User: The target is dual specificity protein phosphatase 1 from Carya illinoinensis.

Target sequence: MDQFDESFKNQKGGPLQVLKVTRYVKESDTLSEIEEGLFLGSIGAAKNKTALKSLNVTHVLTVASSLPPAHPNDFLYKVINVIDRKDTDMKQYFTECFDFIDEAKRLGSGVLVHCVAGKSRRLILPSPSSVTIVVAYLMKKHGMSLLKALEHVKSRRSKAAPNSGFVSQLREFEKSLQDSKNT

Starting minibinder: QKTLEEVEAQAKREFKRRFKKIQRRRARRAASGSPGEQAEGNAKEYQEMLAFFKEVRERRERAQ

Backbone model:
Amino acid sequence: MDQFDESFKNQKGGPLQVLKVTRYVKESDTLSEIEEGLFLGSIGAAKNKTALKSLNVTHVLTVASSLPPAHPNDFLYKVINVIDRKDTDMKQYFTECFDFIDEAKRLGSGVLVHCVAGKSRRLILPSPSSVTIVVAYLMKKHGMSLLKALEHVKSRRSKAAPNSGFVSQLREFEKSLQDSKNT
Amino acid sequence: QKTLEEVEAQAKREFKRRFKKIQRRRARRAASGSPGEQAEGNAKEYQEMLAFFKEVRERRERAQ
């Protein structure tokens, strides 16, 4: 479906109708609750201040290159400056991201993990980088296997997936978690 | 001595109050300040919040 369908101009006309169509395109599809206090989304979710406040989100974890905070006065931001390439080292960011997520949840609030739109023309898919952070978090905090964590995320946001290089890094992370449990 | 549950409940209430105060301060500054003043103020407020998070961790450790 063309996101700029000309039929949008035929209704009541005016800027409000254009804005309604733009917001309809994916506000409900851009924000997914992975678990209590942890949300995964795209740039549309990050721009929707009202929705984030209603969900008691106080922390925004931005996983994208060169993306400034949309609402710097309303939320606490952490920005992870990465590019969604198979060889991007995501593991180096896990600890600081986990601490940021834990901080929000321990204080009874929520965190949005978001990105710029991925490779999809629809601009609604979470990036592989943002998905990788969330999958790694579930593995660390709940002892989930990589497979179970991936299944959980996909059950909450269909088509959300790491790229193949990030899957390899998550397998290494899984092994490291198992090794520290055995020692 | 306070229990871990009491420490966590108190920290949640204090966080909510501090976060709201920061939001109001940031909004006032945005209405009258330059981008440089806004960025500097936001950074200072984040450092204040980091100090609060450290204090909460220490309180939790003492309660365990």
């Amino acid at each position: 479906m063309d996101q700029f369908d000309e039929s949008f101009k035929n209704q009541k006309g005016g800027p409000l109708q254009v804005l309604k169509v733009t917001r309809y395109v994916k506000e409900s599809d851009t924000l997914s609750e992975i678990e209590e206090g942890l949300f995964l989304g795209s740039i549309g979710a990050a721009k929707n201040k009202t929705a984030l406040k209603s969900l008691n989100v106080t922390h925004v974890l931005t996983v994208a290159s060169s993306l400034p905070p949309a609402h710097p006065n309303d939320f606490l931001y952490k920005v992870i400056n990465v590019i969604d390439r198979k060889d991007t080292d995501m593991k180096q960011y896990f600890t600081e991201c986990f601490d940021f997520i834990d901080e929000a949840k321990r204080l009874g609030s929520g965190v949005l993990v978001h990105c710029v739109a991925g490779k999809s023309r629809r601009l609604i898919l979470p990036s592989p980088s943002s998905v990788t952070i969330v999958v790694a978090y579930l593995m660390k905090k709940h002892g989930m296997s990589l497979l179970k964590a991936l299944e959980h995320v996909k059950s909450r946001r269909s088509k959300a997936a790491p790229n193949s290089g990030f899957v390899s890094q998550l397998r290494e992370f899984e092994k490291s978690l198992q090794d520290s449990k055995n020692t | 001595q306070k229990t871990l549950e009491e420490v966590e409940a108190q920290a949640k209430r204090e966080f909510k109050r501090r976060f709201k105060k920061i939001q109001r301060r940031r909004a006032r500054r945005a209405a009258s300040g330059s981008p440089g003043e806004q960025a500097e103020g936001n950074a200072k407020e984040y450092q204040e919040m980091l100090a609060f998070f450290k204090e909460v961790r220490e309180r939790r450790e003492r309660a365990q």

All structures and binding effects here are model predictions, so experiments might show something different.

What does Phe19Gly+Phe53Arg do to the binder?

Expert: Binder Phe19, on helix 1, rests against target Thr58 and Leu76, while Phe53, on helix 2, meets target Leu76, Glu103 and Leu107. The candidate is a far poorer predicted binder than the starting design, which remains the baseline. It has no reliable placement, plausibly because two packing rings disappear at once.

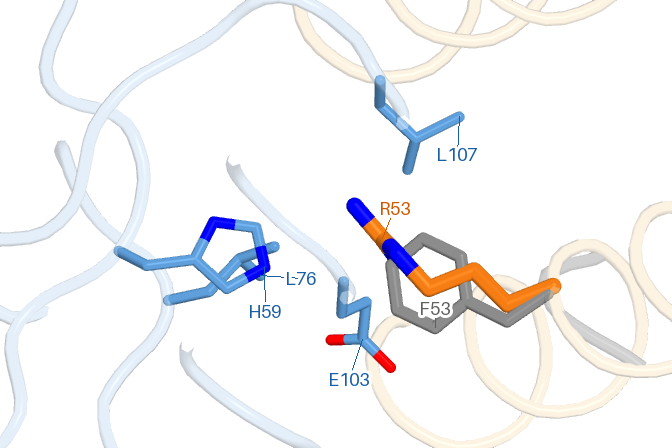
Phe53Arg is overlaid on the earlier pose, with the old side chain gray, the new one orange, and target His59, Leu76, Glu103 and Leu107 blue. Throughout, dashed lines are the polar contacts of just the one model drawn; the discussion ignores those that don't recur across predictions.

User: What about Phe19Tyr?

Expert: This adds a hydroxyl to the ring touching target Thr58 and Leu76. The result is a far poorer predicted binder, with an uncertain pose. The site may not accommodate a longer, polar tip.

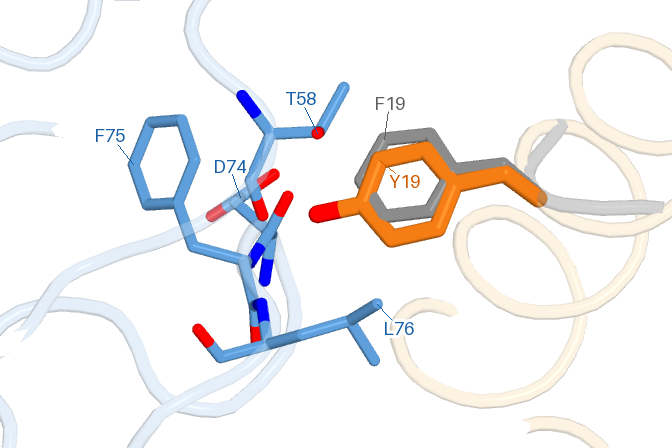
Phe19Tyr is laid onto the earlier pose beside target Thr58, Asp74, Phe75 and Leu76.

User: And Phe19His+Arg26Met?

Expert: Besides the ring on target Thr58 and Leu76, this replaces an arginine that touches target Asn73 and hydrogen-bonds to the backbone of Pro72 and Phe75. It is a much poorer predicted binder and cannot be placed confidently. Either the smaller, polar ring or methionine's inability to donate those bonds could be responsible.

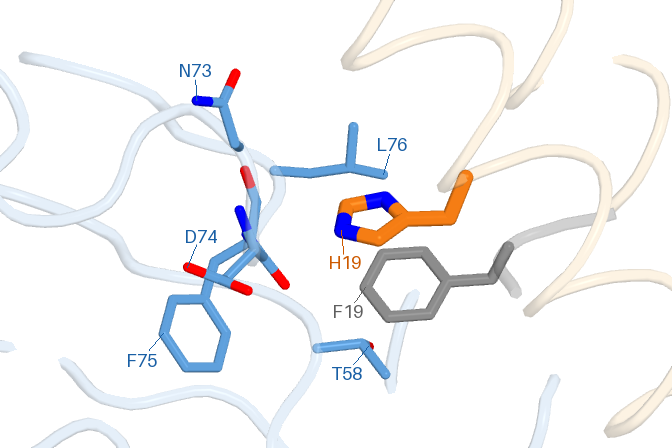
Phe19His appears with target Thr58, Asn73, Asp74, Phe75 and Leu76.

User: How does Tyr46Phe fare?

Expert: Binder Tyr46, on helix 2, only grazes target Leu76 and Phe100. Removing its hydroxyl gives a far poorer predicted binder with no dependable pose. Such faint contacts do not explain the loss.

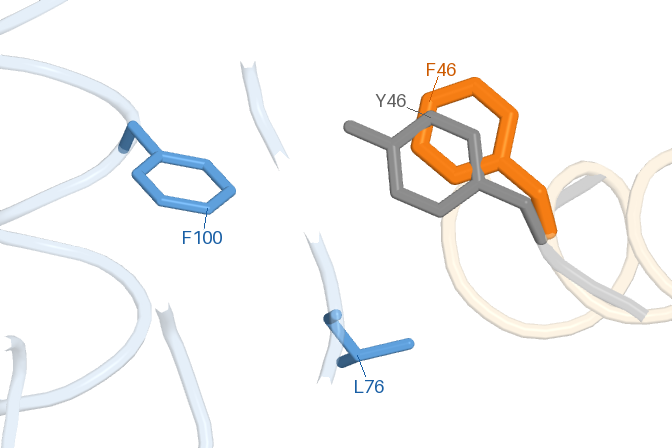
Tyr46Phe is overlaid on the earlier pose near target Leu76 and Phe100.

User: What happens with Phe19Met+Phe53Asn?

Expert: Both of these binder rings lie against target Leu76. Without them, the candidate is a far poorer predicted binder, and its placement is unresolved. Flexible methionine and small, polar asparagine probably cover the patch less well, though their effects cannot be separated.

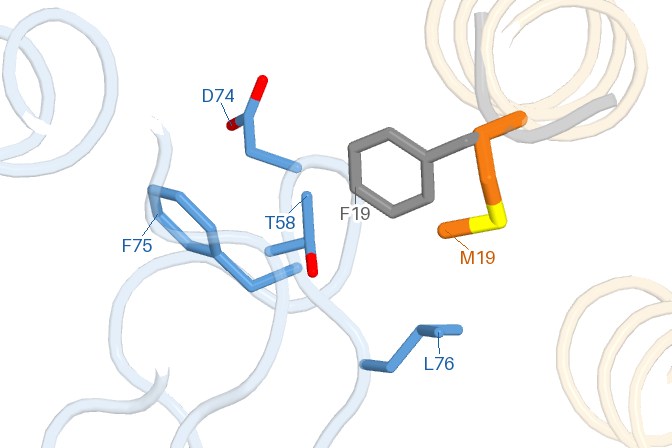
Phe19Met is superimposed on the earlier pose with target Thr58, Asp74, Phe75 and Leu76.

User: And Phe15Tyr+Gln23Tyr?

Expert: On helix 1, binder Phe15 contacts target Thr58, His59, Leu76 and Leu107, and binder Gln23 hydrogen-bonds to the target's Asp74 backbone. This is a poorer predicted binder. It docks differently, with Tyr15 on target Leu107 and Tyr23 just brushing target Asn56 and Gly108. The added hydroxyl at 15 or the lost bond at 23 may unsettle the original arrangement.

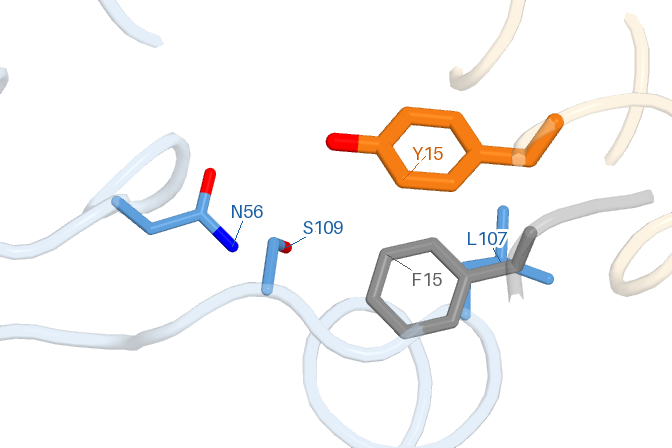
Phe15Tyr is shown near target Asn56, Leu107 and Ser109, with the old binder laid onto the new pose.

User: What about Gln38Arg+Phe53Asn?

Expert: Binder Gln38, on helix 2, hydrogen-bonds to target Asn73, and binder Phe53 covers target Leu76, Glu103 and Leu107. The pair makes a far poorer predicted binder that lacks a trustworthy pose. Lost ring packing is a possible cause, but neither mutation is isolated.

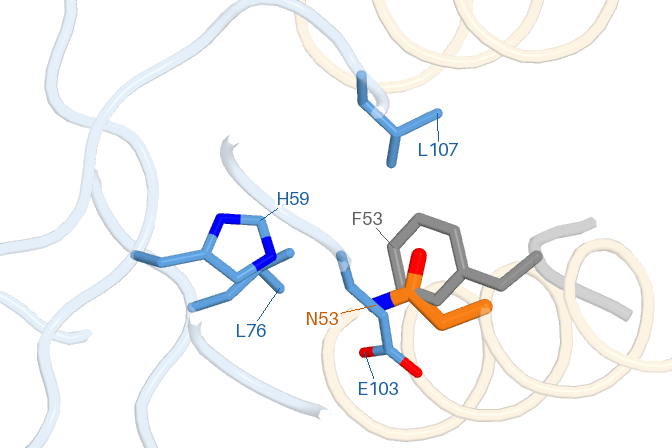
Phe53Asn appears beside target His59, Leu76, Glu103 and Leu107.

User: How does Lys12Arg+Tyr46Gln do?

Expert: Binder Lys12, on helix 1, leans on target Leu107 and Gly108, while Tyr46 skims target Leu76 and Phe100. The candidate is a better predicted binder and becomes the baseline.

Arg12 still meets target Leu107 and hydrogen-bonds to the Arg106 backbone, while Gln46 grazes target Tyr77. Binder Glu8 gains a salt bridge to target Arg106, and binder Gln38 loses its bond to target Asn73. Arginine's long reach and multiple donors may help secure helix 1, but the gain belongs to the pair.

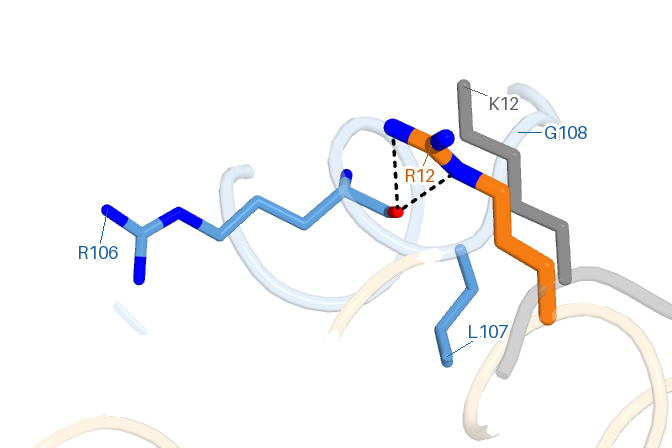
Lys12Arg is shown with target Arg106, Leu107 and Gly108.

User: What does Phe19Tyr do on this baseline?

Expert: Binder Phe19 still sits against target Thr58 and Leu76. Tyrosine again yields a far poorer predicted binder with no clear placement, suggesting that the hydroxyl remains hard to fit.

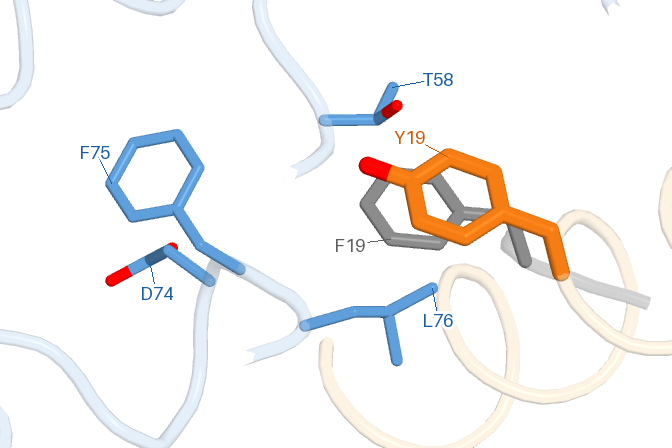
Phe19Tyr appears among target Thr58, Asp74, Phe75 and Leu76.

User: And Arg12Phe+Phe15Val?

Expert: Binder Arg12 engages the target's Arg106 backbone and Leu107, and binder Phe15 spans target Thr58, His59, Leu76 and Leu107. A much poorer predicted binder results, with no reliable pose. Phenylalanine cannot donate arginine's hydrogen bond, and valine is shorter and less suited to helices than phenylalanine, so both may contribute.

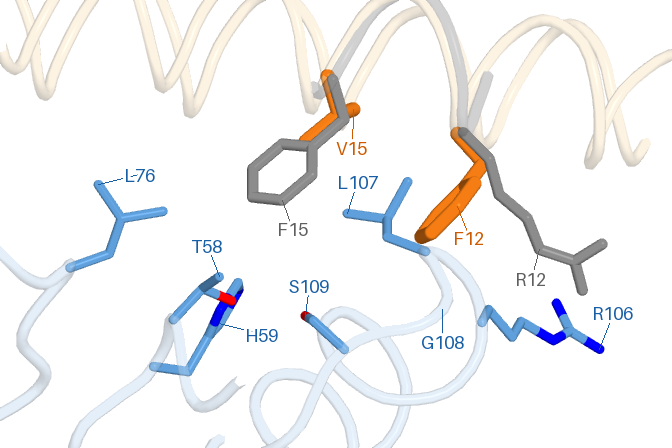
Arg12Phe+Phe15Val is overlaid on the earlier pose near target Thr58, His59, Leu76, Arg106 and Leu107.

User: What about Phe53Glu?

Expert: The old ring contacts target Leu76, Glu103 and Leu107. The candidate is a comparable predicted binder, so the baseline keeps Phe53. Glu53 stays against target Glu103 and Leu107 and hydrogen-bonds to His59, while binder Arg26 regains its bond to the target's Phe75 backbone. These bonds may offset the lost ring.

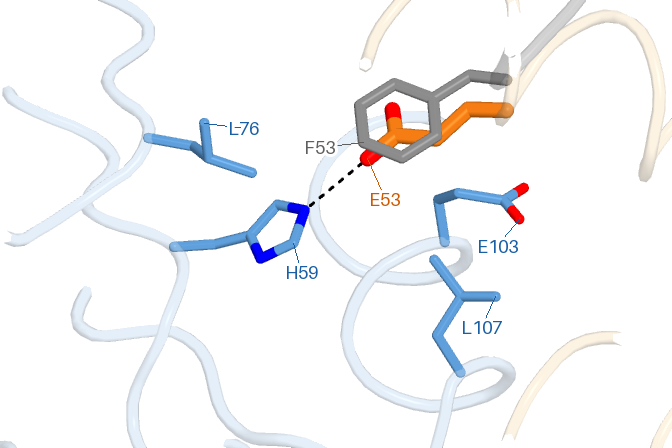
Phe53Glu is drawn with target His59, Leu76, Glu103 and Leu107.

User: And Glu40Arg?

Expert: Binder Glu40, on helix 2, has no lasting contact with the target. Reversing its charge gives an essentially unchanged predicted binder, and the baseline stands. Arg40 finds no consistent partner either, which probably explains this.

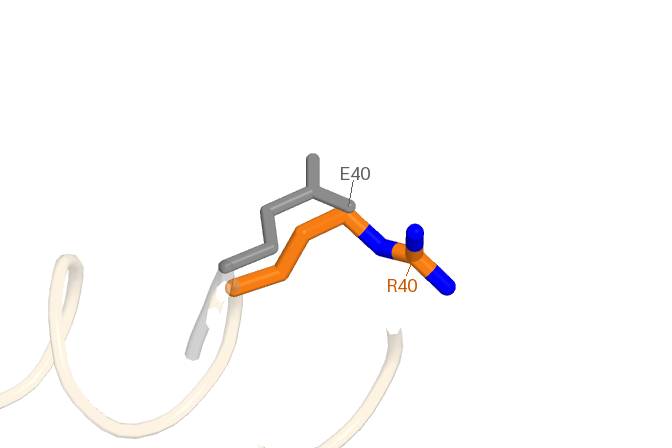
Glu40Arg is shown with no target residue close enough to draw.

User: How does Arg26Ser fare?

Expert: In the baseline, binder Arg26 hydrogen-bonds to the target's Pro72 backbone and lies against Asn73. Serine makes a poorer predicted binder. It touches and hydrogen-bonds to target Asn73, but the Pro72 bond is gone, as is the bridge from binder Glu8 to target Arg106. Serine is probably too short to hold this loop as arginine does.

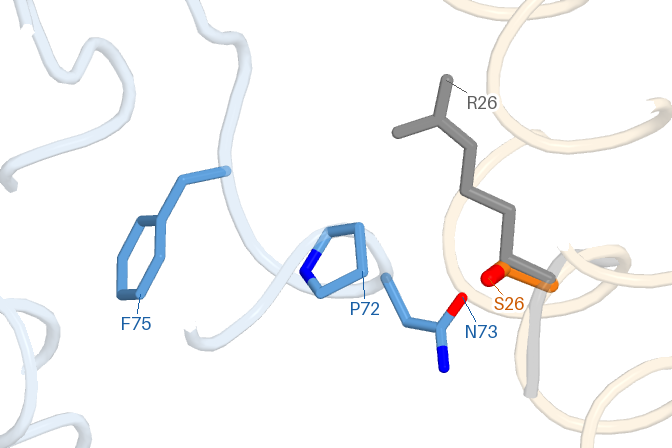
Arg26Ser appears beside target Pro72, Asn73 and Phe75.

User: What about Ile22Met?

Expert: Binder Ile22, on helix 1, makes no persistent target contact. This candidate is a far better predicted binder and becomes the baseline. Met22 reaches target Leu76, while binder Phe19 gains packing against target Phe75 and binder Gln23 against target Asp74. The longer, unbranched side chain likely fills space that isoleucine cannot, letting its neighbors settle closer.

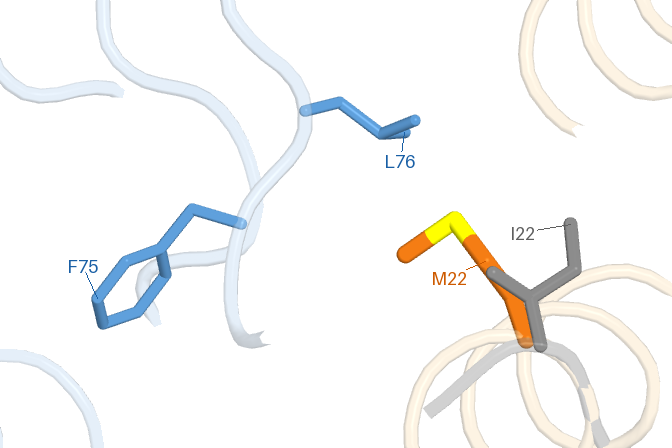
Ile22Met is shown with target Phe75 and Leu76.

User: And Phe19Tyr with Met22 present?

Expert: Binder Phe19 now touches target Thr58, Phe75 and Leu76. Against this baseline, the candidate is a far poorer predicted binder. Tyr19 keeps target Thr58 and Leu76 and hydrogen-bonds to the Asp74 backbone, but loses Phe75, and binder Gln23 stops packing against target Asp74. The new bond apparently cannot repay the cost of fitting in a hydroxyl.

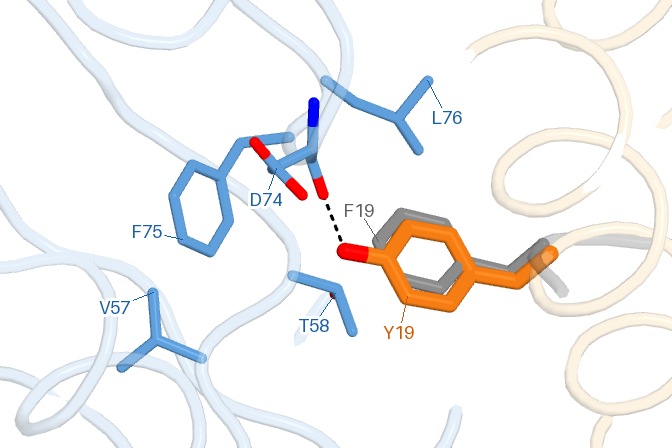
Phe19Tyr is drawn with target Val57, Thr58, Asp74, Phe75 and Leu76.

User: What does Phe19Tyr+Pro35Glu do?

Expert: It changes the ring on target Thr58, Phe75 and Leu76 along with binder Pro35, a helix 2 residue with no stable target contact. This too is a far poorer predicted binder. Glu35 finds no steady partner, and Tyr19 bonds to the target's Asp74 backbone with the same packing losses, so tyrosine is the likely cause.

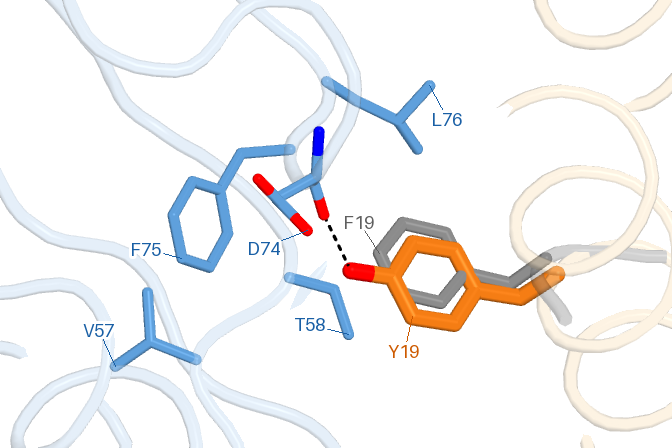
Phe19Tyr appears near target Val57, Thr58, Asp74, Phe75 and Leu76.

User: And Phe19Tyr+Ser32Thr?

Expert: Binder Phe19 starts with those same contacts, while Ser32, on helix 1, does not consistently touch the target. Again the outcome is a far poorer predicted binder. Thr32 stays unengaged, and Tyr19 repeats the exchange of packing for a backbone bond, which probably accounts for the loss.

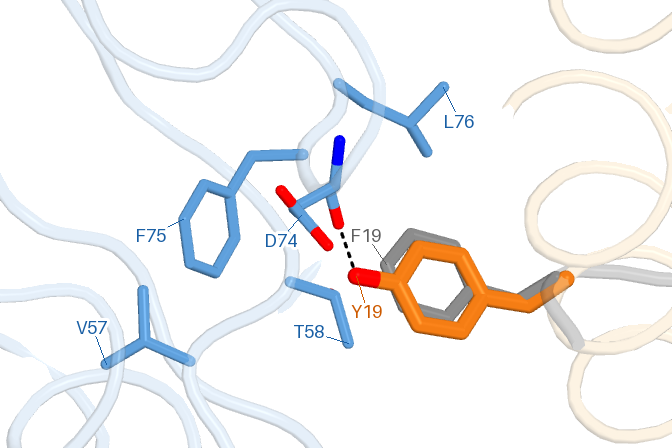
Phe19Tyr is shown alongside target Val57, Thr58, Asp74, Phe75 and Leu76.

User: Which design is best overall?

Expert: The baseline carrying Lys12Arg+Ile22Met+Tyr46Gln is a far better predicted binder than the start, with a confidently modelled interface.

Final sequence: QKTLEEVEAQARREFKRRFKKMQRRRARRAASGSPGEQAEGNAKEQQEMLAFFKEVRERRERAQ

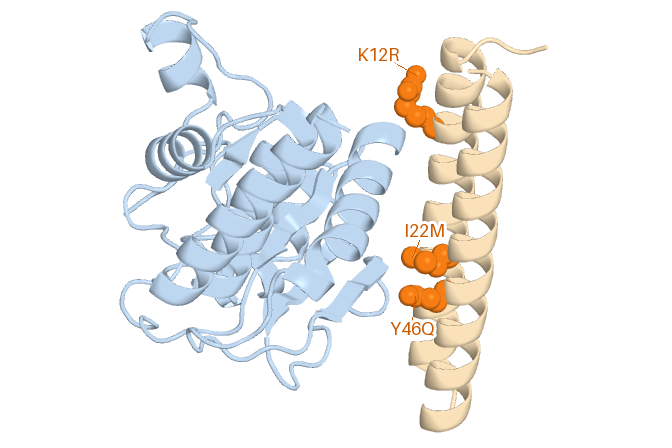
The final complex shows the target in pale blue and the binder in pale orange, with side chains changed from the start as orange spheres.

User: What does this target want from a binder?

Expert: The predictions favor hydrophobic cover around target Leu76, supplied by binder Phe15, Phe19, Met22, Met49 and Phe53. Methionine at 22 is the clearest single gain. Position 19 favors phenylalanine, as tyrosine gives a far poorer predicted binder on every baseline. Phenylalanine also looks preferable at 15, though it is only changed in pairs. Position 53 tolerates glutamate, which bonds to target His59.

Around that patch, the predictions favor long polar side chains. Binder Gln23 and Arg26 hydrogen-bond to the target backbone at Asp74 and Pro72, respectively, and binder Glu8 and Arg57 form salt bridges with target Arg106 and Glu103. Binder Arg12, which arrives together with Gln46, rests on target Leu107, although its backbone hydrogen bond is not seen in the final model.

They argue against tyrosine at 19, a short side chain such as serine at 26 and, for unclear reasons, phenylalanine at 46. A new hydrogen bond is not enough to make a better predicted binder when it costs existing contacts.